Q: Which surface of the target does this antibody Fv cover? The target is a four helix bundle protein from Idiomarina.

Target: MNYEKLWVWQQSTDLAIEIMELFKRFNHQPFYNQVSRCAISIPSNIAEGVTRDSQKDKRRMLIYAIGSAAELQTQIMLAQKMQWLSEKQAKDLLHRSKRIYVGLNRLKKRME

Starting antibody: VH: QVQLVQSGAEVKKPGSSVKVSCKASGYTFINHPINWVRQAPGQGLEYLGIINPRYDYTNYNEKFKGRVTITADKSTSTAYMELSSLRSEDTAVYYCARDVKTVVESDDKSDVWGQGTMVTVSS VL: DVVMTQSPLSLPVTLGQPASISCRSSQSSLDPDVFIDIYWFQQRPGQSPRRLIYQVSNRDSGVPDRFSGSGSGTDFTLKISRVEAEDVGVYYCMQQDEASKTFGQGTKLEIK

Computed backbone of the complex, before any changes:
Amino acid sequence: MNYEKLWVWQQSTDLAIEIMELFKRFNHQPFYNQVSRCAISIPSNIAEGVTRDSQKDKRRMLIYAIGSAAELQTQIMLAQKMQWLSEKQAKDLLHRSKRIYVGLNRLKKRME
Amino acid sequence: QVQLVQSGAEVKKPGSSVKVSCKASGYTFINHPINWVRQAPGQGLEYLGIINPRYDYTNYNEKFKGRVTITADKSTSTAYMELSSLRSEDTAVYYCARDVKTVVESDDKSDVWGQGTMVTVSS
Amino acid sequence: DVVMTQSPLSLPVTLGQPASISCRSSQSSLDPDVFIDIYWFQQRPGQSPRRLIYQVSNRDSGVPDRFSGSGSGTDFTLKISRVEAEDVGVYYCMQQDEASKTFGQGTKLEIK
Repeated sequence: MNYEKLWVWQQSTDLAIEIMELFKRFNHQPFYNQVSRCAISIPSNIAEGVTRDSQKDKRRMLIYAIGSAAELQTQIMLAQKMQWLSEKQAKDLLHRSKRIYVGLNRLKKRME
Repeated sequence: QVQLVQSGAEVKKPGSSVKVSCKASGYTFINHPINWVRQAPGQGLEYLGIINPRYDYTNYNEKFKGRVTITADKSTSTAYMELSSLRSEDTAVYYCARDVKTVVESDDKSDVWGQGTMVTVSS
Repeated sequence: DVVMTQSPLSLPVTLGQPASISCRSSQSSLDPDVFIDIYWFQQRPGQSPRRLIYQVSNRDSGVPDRFSGSGSGTDFTLKISRVEAEDVGVYYCMQQDEASKTFGQGTKLEIK
């Protein structure tokens, strides 16, 4: 499987690990569950898409990953507004999620 | 301390290849990608490419695609840049530089550059 | 694909006075499908480059607060509020998209 060679898979995997580590001792379990599932779904959908046979199916899975990246951005902004993240942490996570979002859109465009 | 130590200066003939090494120490090698940048005498900085040793990922500047190969040896914490089919315009100082971390461990965002390796291509 | 254009290319400055270096991207940070991240580097004579600013406006650890970065859209700026003798060197902006990096031409800062 070559999805491990994709930059977007690598970056989204690292981001998901950091999200889970940052919140692993967090006292707000509903937020932790939501943000963790969202973060994990990005690399999961990329990996599933790469293994599909048709470009149409690959593109569809990338659309799901893009949606999860946008959702994650919102959850990070919520955590920032709740002051659960420092300004530096929030800026870093938002920056990384935006890079992934743009990269996924470029990869999806190649499936058209 | 976090360090990138590069191999020594080289003089090469046109048409040959050069391989520059960049040994990392003081941090977990696979946590940071390594960028390669060059600077011709009196000129600006030019990006060559990157390796992320965690995923064995490489990406190259399109200008050099086909001539540049970047590799890493995790067992020695060393990155390598090989440039083939050398020309006189490839005469430059070649730098390796650590990128920002891609994993959770450590707040280490320190900017770290190798000392540079002069490669002279003379006929 | 991104072209970064610096101005001025040569910047003579009186000691203690402000300096400003501009960098223009061929793509806009206001485009939601474009990722633009701007870094600023300093290279003192005979030394390796050193990062000063990451992500448009964040100073690296150990960088004096007289250095500041700003900008959006296509236009980005490095400012030095009071130039000191140690600031002599060449300054580079660099744009990072999701996977690649492009340097500007450099601006040589000299003391008059």

A: It covers a helical surface, with the heavy chain mainly along target W7 to E18 and the light chain mainly along the basic stretch from target K91 to R106. Numbering is sequential along each chain. All structures and mutation effects here are computed predictions, not measurements.

Q: Is heavy-chain R54K+Y57F bad news for binding?

A: No, predicted binding rises, and this becomes the parent sequence, the baseline for comparison. In CDR-H2, K54 forms a salt bridge with target D14, which arginine only grazes. F57 keeps tyrosine's packing against target W7 and Q10, so the hydroxyl seems dispensable. Either mutation could supply the gain.

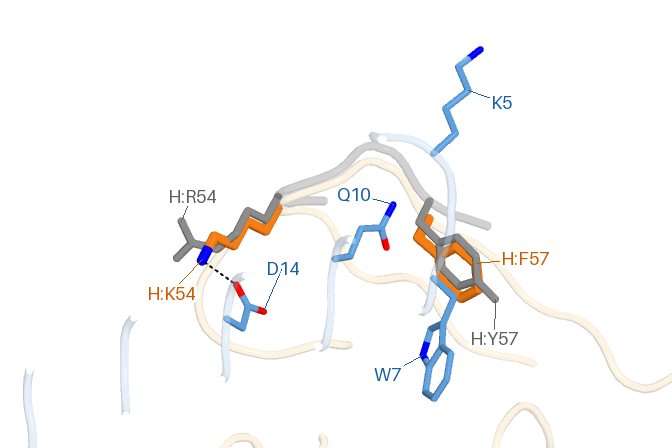
Heavy-chain R54K+Y57F, with old side chains gray, new ones orange, and target K5, W7, Q10 and D14 blue. Only one of the repeated predictions is pictured each time, with dashes for its possible hydrogen bonds; the discussion ignores those that don't recur across predictions.

Q: Is the heavy-chain N52Y + light-chain Y54R variant worth pursuing?

A: No, it is predicted to bind far worse. N52 in CDR-H2 and framework Y54 only brush target Q11 and K88, respectively. The variant cannot be placed reliably, so contacts don't explain the drop.

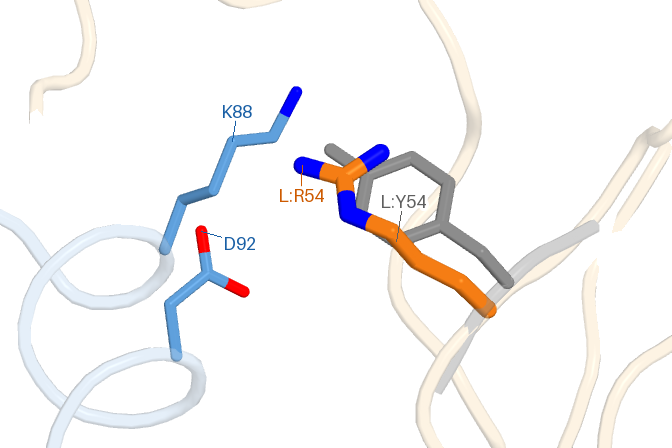
Light-chain Y54R with target K88 and D92.

Q: How does light-chain V34M look?

A: Unremarkable: predicted binding is about the same, so the parent sequence stays. This CDR-L1 residue trades a backbone hydrogen bond to target K98 for packing against target R106.

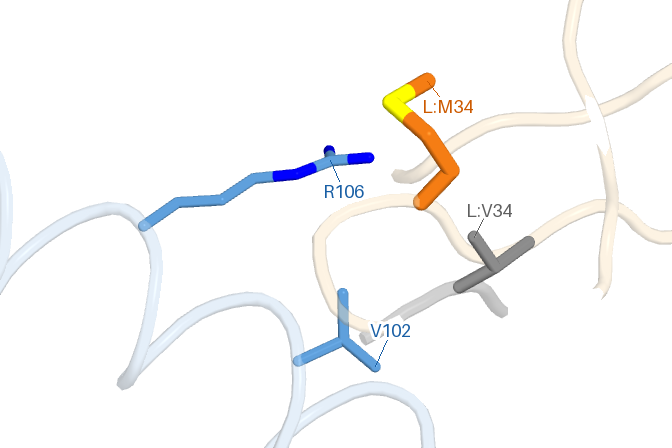
Light-chain V34M with target V102 and R106.

Q: Should I prioritize heavy-chain V103S + light-chain N58D?

A: Yes, modelled binding rises, and both join the parent sequence. In CDR-H3, S103 lightly touches target E18 and R96, where valine has no stable contact. In CDR-L2, D58 turns a glancing contact with target K91 into packing and a salt bridge. Their contributions aren't separated.

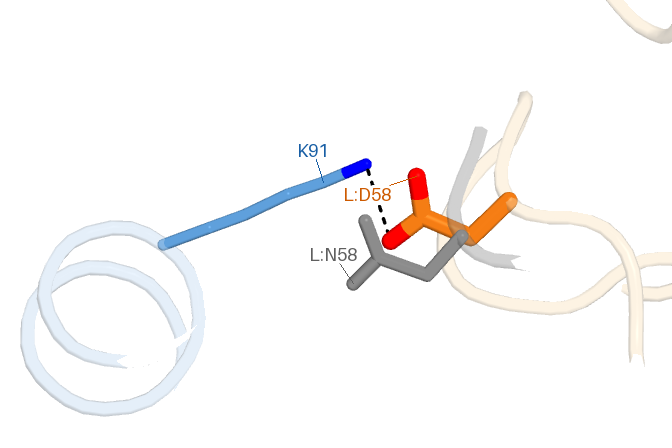
Light-chain N58D with target K91.

Q: Any binding benefit from heavy-chain S103E + light-chain F35W?

A: None, the pair is a predicted liability. E103 brings its negative charge close to target E18, which may repel it. W35 in CDR-L1 keeps phenylalanine's packing against target H95, K98, R99 and V102 and adds a hydrogen bond to the H95 backbone, though its bulk could carry a cost.

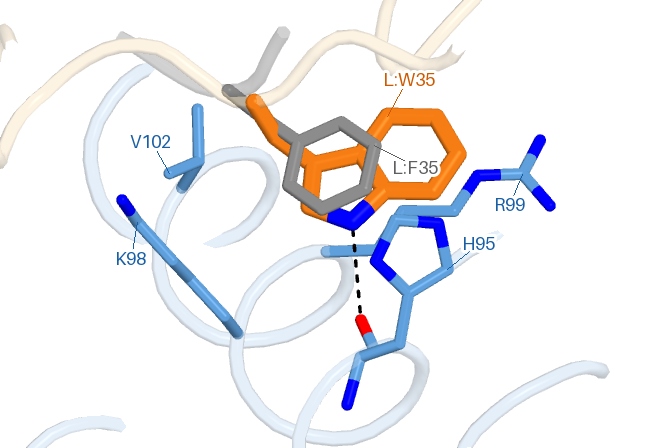
Light-chain F35W with target H95, K98, R99 and V102.

Q: Does light-chain D97V hurt binding?

A: No, computed binding improves, and V97 enters the parent sequence. This CDR-L3 position gives up a salt bridge with target R106, while light-chain D33 gains packing against target N105 and R106, and heavy-chain D56 gains a backbone hydrogen bond to target K5. The benefit may come from this resettling, although other contacts disappear.

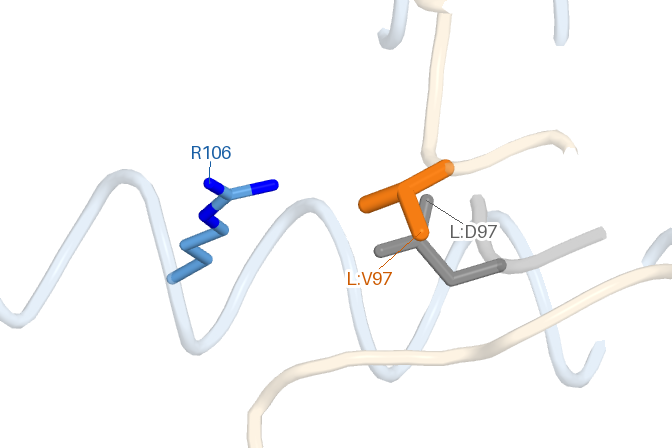
Light-chain D97V with target R106.

Q: Is heavy-chain E105L + light-chain D58N worth pursuing?

A: Yes, it is predicted to bind better and becomes the parent sequence. In CDR-H3, E105 meets only target L22, whereas leucine also lies against target E18 and E21. Removing a negative charge beside two glutamates plausibly helps. The restored N58 hydrogen-bonds to target K91 in place of the salt bridge, so that bridge appears unnecessary.

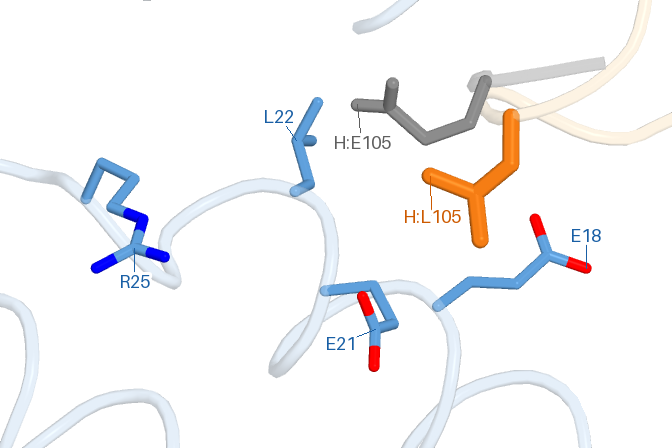
Heavy-chain E105L with target E18, E21, L22 and R25.

Q: How does heavy-chain K54G + light-chain E98W look?

A: Poor; predicted binding deteriorates. Glycine forfeits the salt bridge to target D14. In CDR-L3, E98 rests against target W7, and tryptophan extends that to target R99, V102, G103 and R106. The added packing may fail to repay the lost bridge, or may itself be unfavorable.

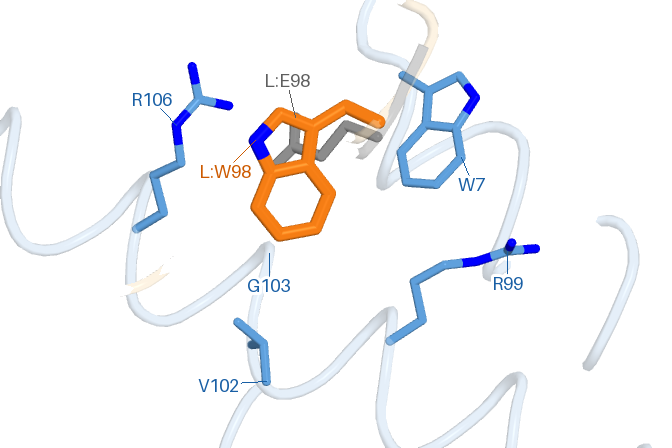
Light-chain E98W with target W7, R99, V102, G103 and R106.

Q: Should I prioritize heavy-chain D56E + light-chain E98R?

A: No, expected binding falls sharply. In CDR-H2, E56 loses aspartate's backbone hydrogen bond to target K5, while R98 leaves target W7 and sits against target R106, probably a repulsive pairing. The antibody shifts, and heavy-chain K54 loses its bridge to target D14.

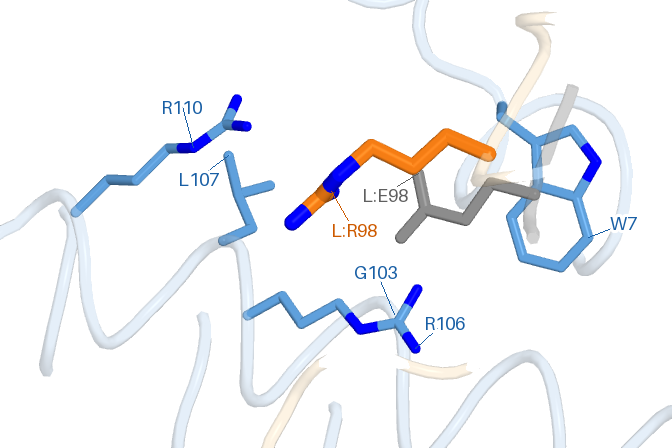
Light-chain E98R with target W7, G103, R106, L107 and R110.

Q: Any benefit from heavy-chain V104S + light-chain E98G?

A: None, it's a large predicted liability. V104 in CDR-H3 nestles against target L22, Q89, D92 and L93. Serine adds a hydrogen bond to target E18 but loses the D92 and L93 packing, while G98 retains little contact with target W7. Lost packing at either site could be responsible.

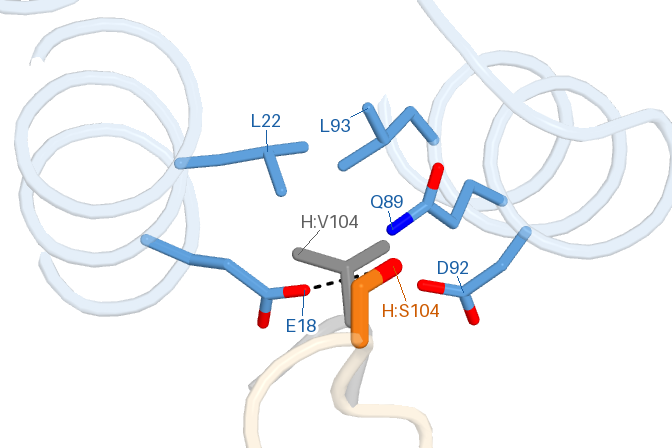
Heavy-chain V104S with target E18, L22, Q89, D92 and L93.

Q: Is light-chain S57K+E98W bad news?

A: Yes, modelled binding suffers. K57 in CDR-L2 loses serine's faint contact with target K91, and W98 again spreads from target W7 to R106. Both variants containing W98 fare worse, suggesting that tryptophan fits poorly despite its contacts, though neither isolates it.

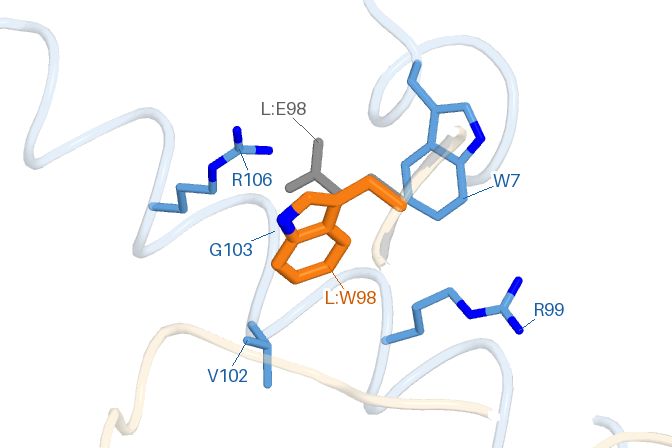
Light-chain E98W with target W7, R99, V102, G103 and R106.

Q: Is light-chain D37T+A99D worth pursuing?

A: No, it is expected to bind worse. In CDR-L1, T37 preserves the hydrogen bond to target H95 but loses aspartate's salt bridge with target R99. Position 99 in CDR-L3 only skims target W7 either way, making the lost bridge the likelier cause.

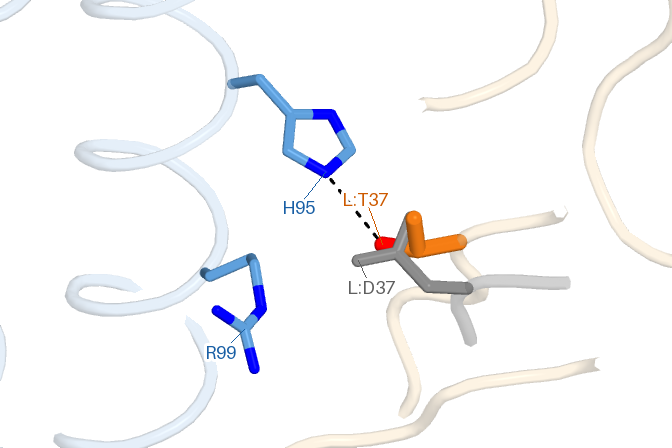
Light-chain D37T with target H95 and R99.

Q: How does heavy-chain L105V + light-chain D33G look?

A: Neutral, with predicted binding essentially unchanged, so the parent sequence stays. Valine covers target E18, E21 and L22 as leucine does. G33 in CDR-L1 gives up packing and a salt bridge with target K109, suggesting those contacts matter little.

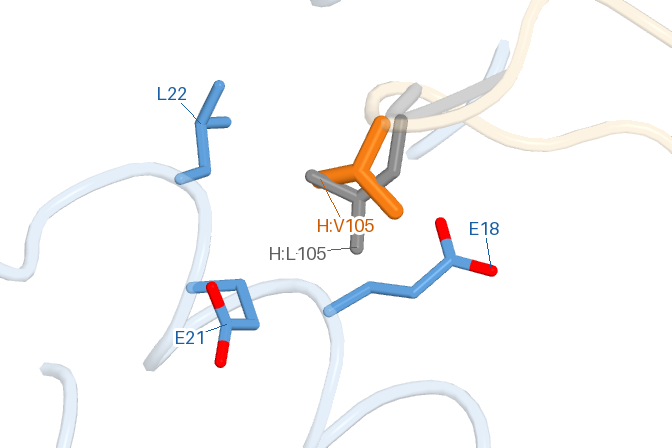
Heavy-chain L105V with target E18, E21 and L22.

Q: Should I prioritize heavy-chain F57L + light-chain V97T?

A: No, computed binding falls steeply. L57 keeps target Q10 and adds W7, while T97 grazes target R99 instead of R106, which hardly explains the drop. However, heavy-chain Y55 and D56 lose their backbone hydrogen bonds to target K5, so the aromatic ring may help seat CDR-H2.

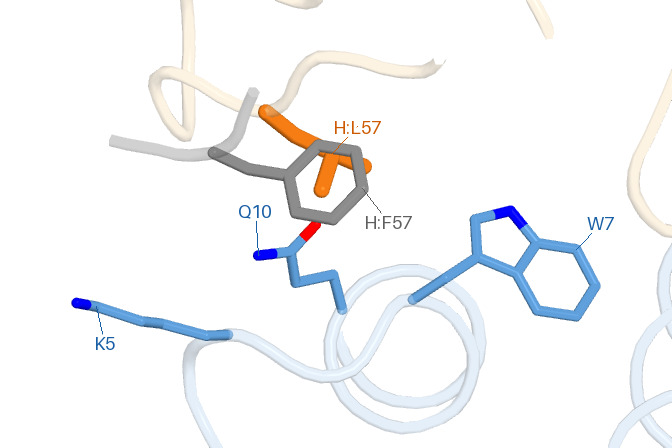
Heavy-chain F57L with target K5, W7 and Q10.

Q: Any benefit from heavy-chain F57I+V104R?

A: None, predicted binding is far worse. R104 gains a salt bridge with target E21 but abandons valine's packing and its backbone hydrogen bond to target E18. I57 keeps target Q10 and adds K5, yet the neighboring backbone bonds to K5 vanish again. Either mutation could be costly.

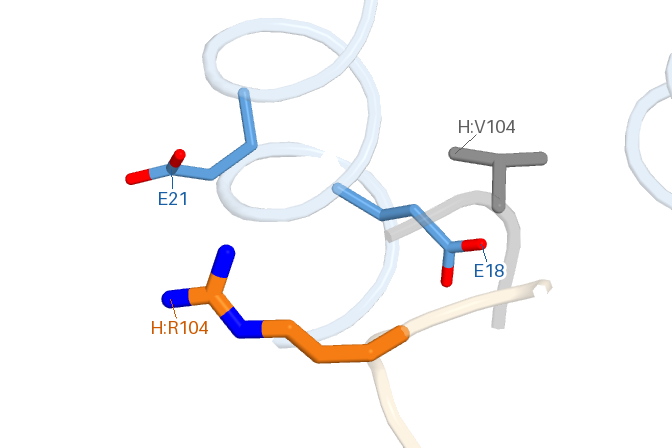
Heavy-chain V104R with target E18 and E21, the old antibody overlaid on the new pose.

Q: Is heavy-chain S103K bad news?

A: Yes, predicted binding suffers greatly. Serine hydrogen-bonds to target E18 in the parent sequence, whereas lysine scarcely contacts it despite the opposite charge. Taken with the valine and glutamate results, this suggests the site suits a small polar residue.

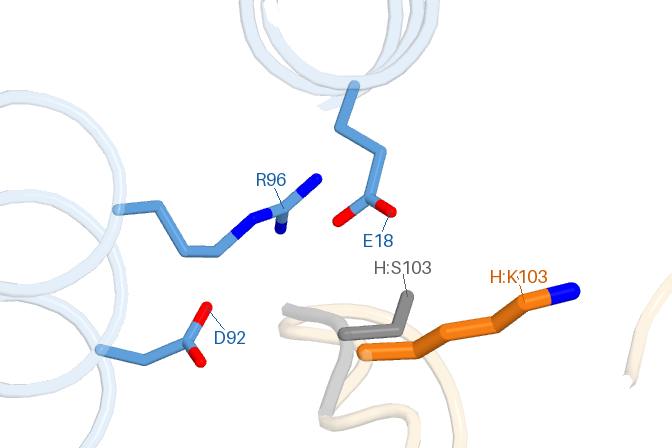
Heavy-chain S103K with target E18, D92 and R96.

Q: Which sequence ranks highest?

A: The one carrying heavy-chain R54K+Y57F+V103S+E105L and light-chain D97V. Its predicted binding is far better than the starting antibody's, and its interface is confidently modelled.

Sequence: VH: QVQLVQSGAEVKKPGSSVKVSCKASGYTFINHPINWVRQAPGQGLEYLGIINPKYDFTNYNEKFKGRVTITADKSTSTAYMELSSLRSEDTAVYYCARDVKTSVLSDDKSDVWGQGTMVTVSS VL: DVVMTQSPLSLPVTLGQPASISCRSSQSSLDPDVFIDIYWFQQRPGQSPRRLIYQVSNRDSGVPDRFSGSGSGTDFTLKISRVEAEDVGVYYCMQQVEASKTFGQGTKLEIK

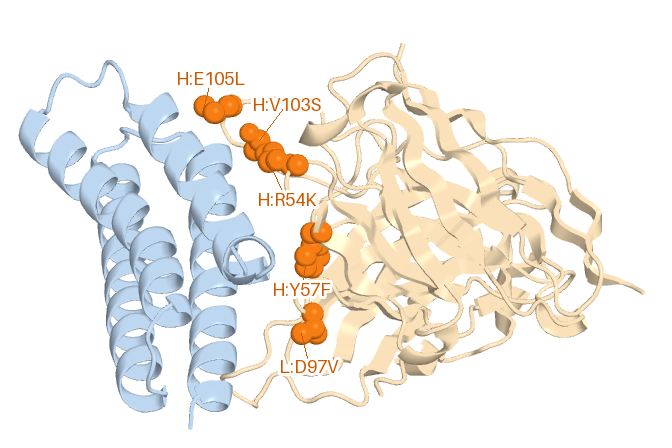
The whole complex, with the target pale blue, the antibody pale orange, and side chains that differ from the start as orange spheres.

Q: What does this target want from a binder?

A: In heavy-chain CDR-H2, the predictions favor K54 and Y55 against target D14, D56 beside target K5, and an aromatic residue at 57 against target Q10. In CDR-H3, they favor small polar S103 beside target E18, then hydrophobic V104 and leucine or valine at 105 around target L22.

On the light chain, they favor F35 lying along the target helix from H95 to V102, acidic D37 meeting target H95 and R99, E98 against target W7, and valine over aspartate at 97.

They disfavor long charged side chains at heavy-chain 103, serine or arginine at heavy-chain 104, aliphatic replacements at heavy-chain 57, and tryptophan, arginine or glycine at light-chain 98. Most of these preferences rest on paired mutations and remain tentative, and an extra contact or salt bridge does not by itself guarantee better predicted binding.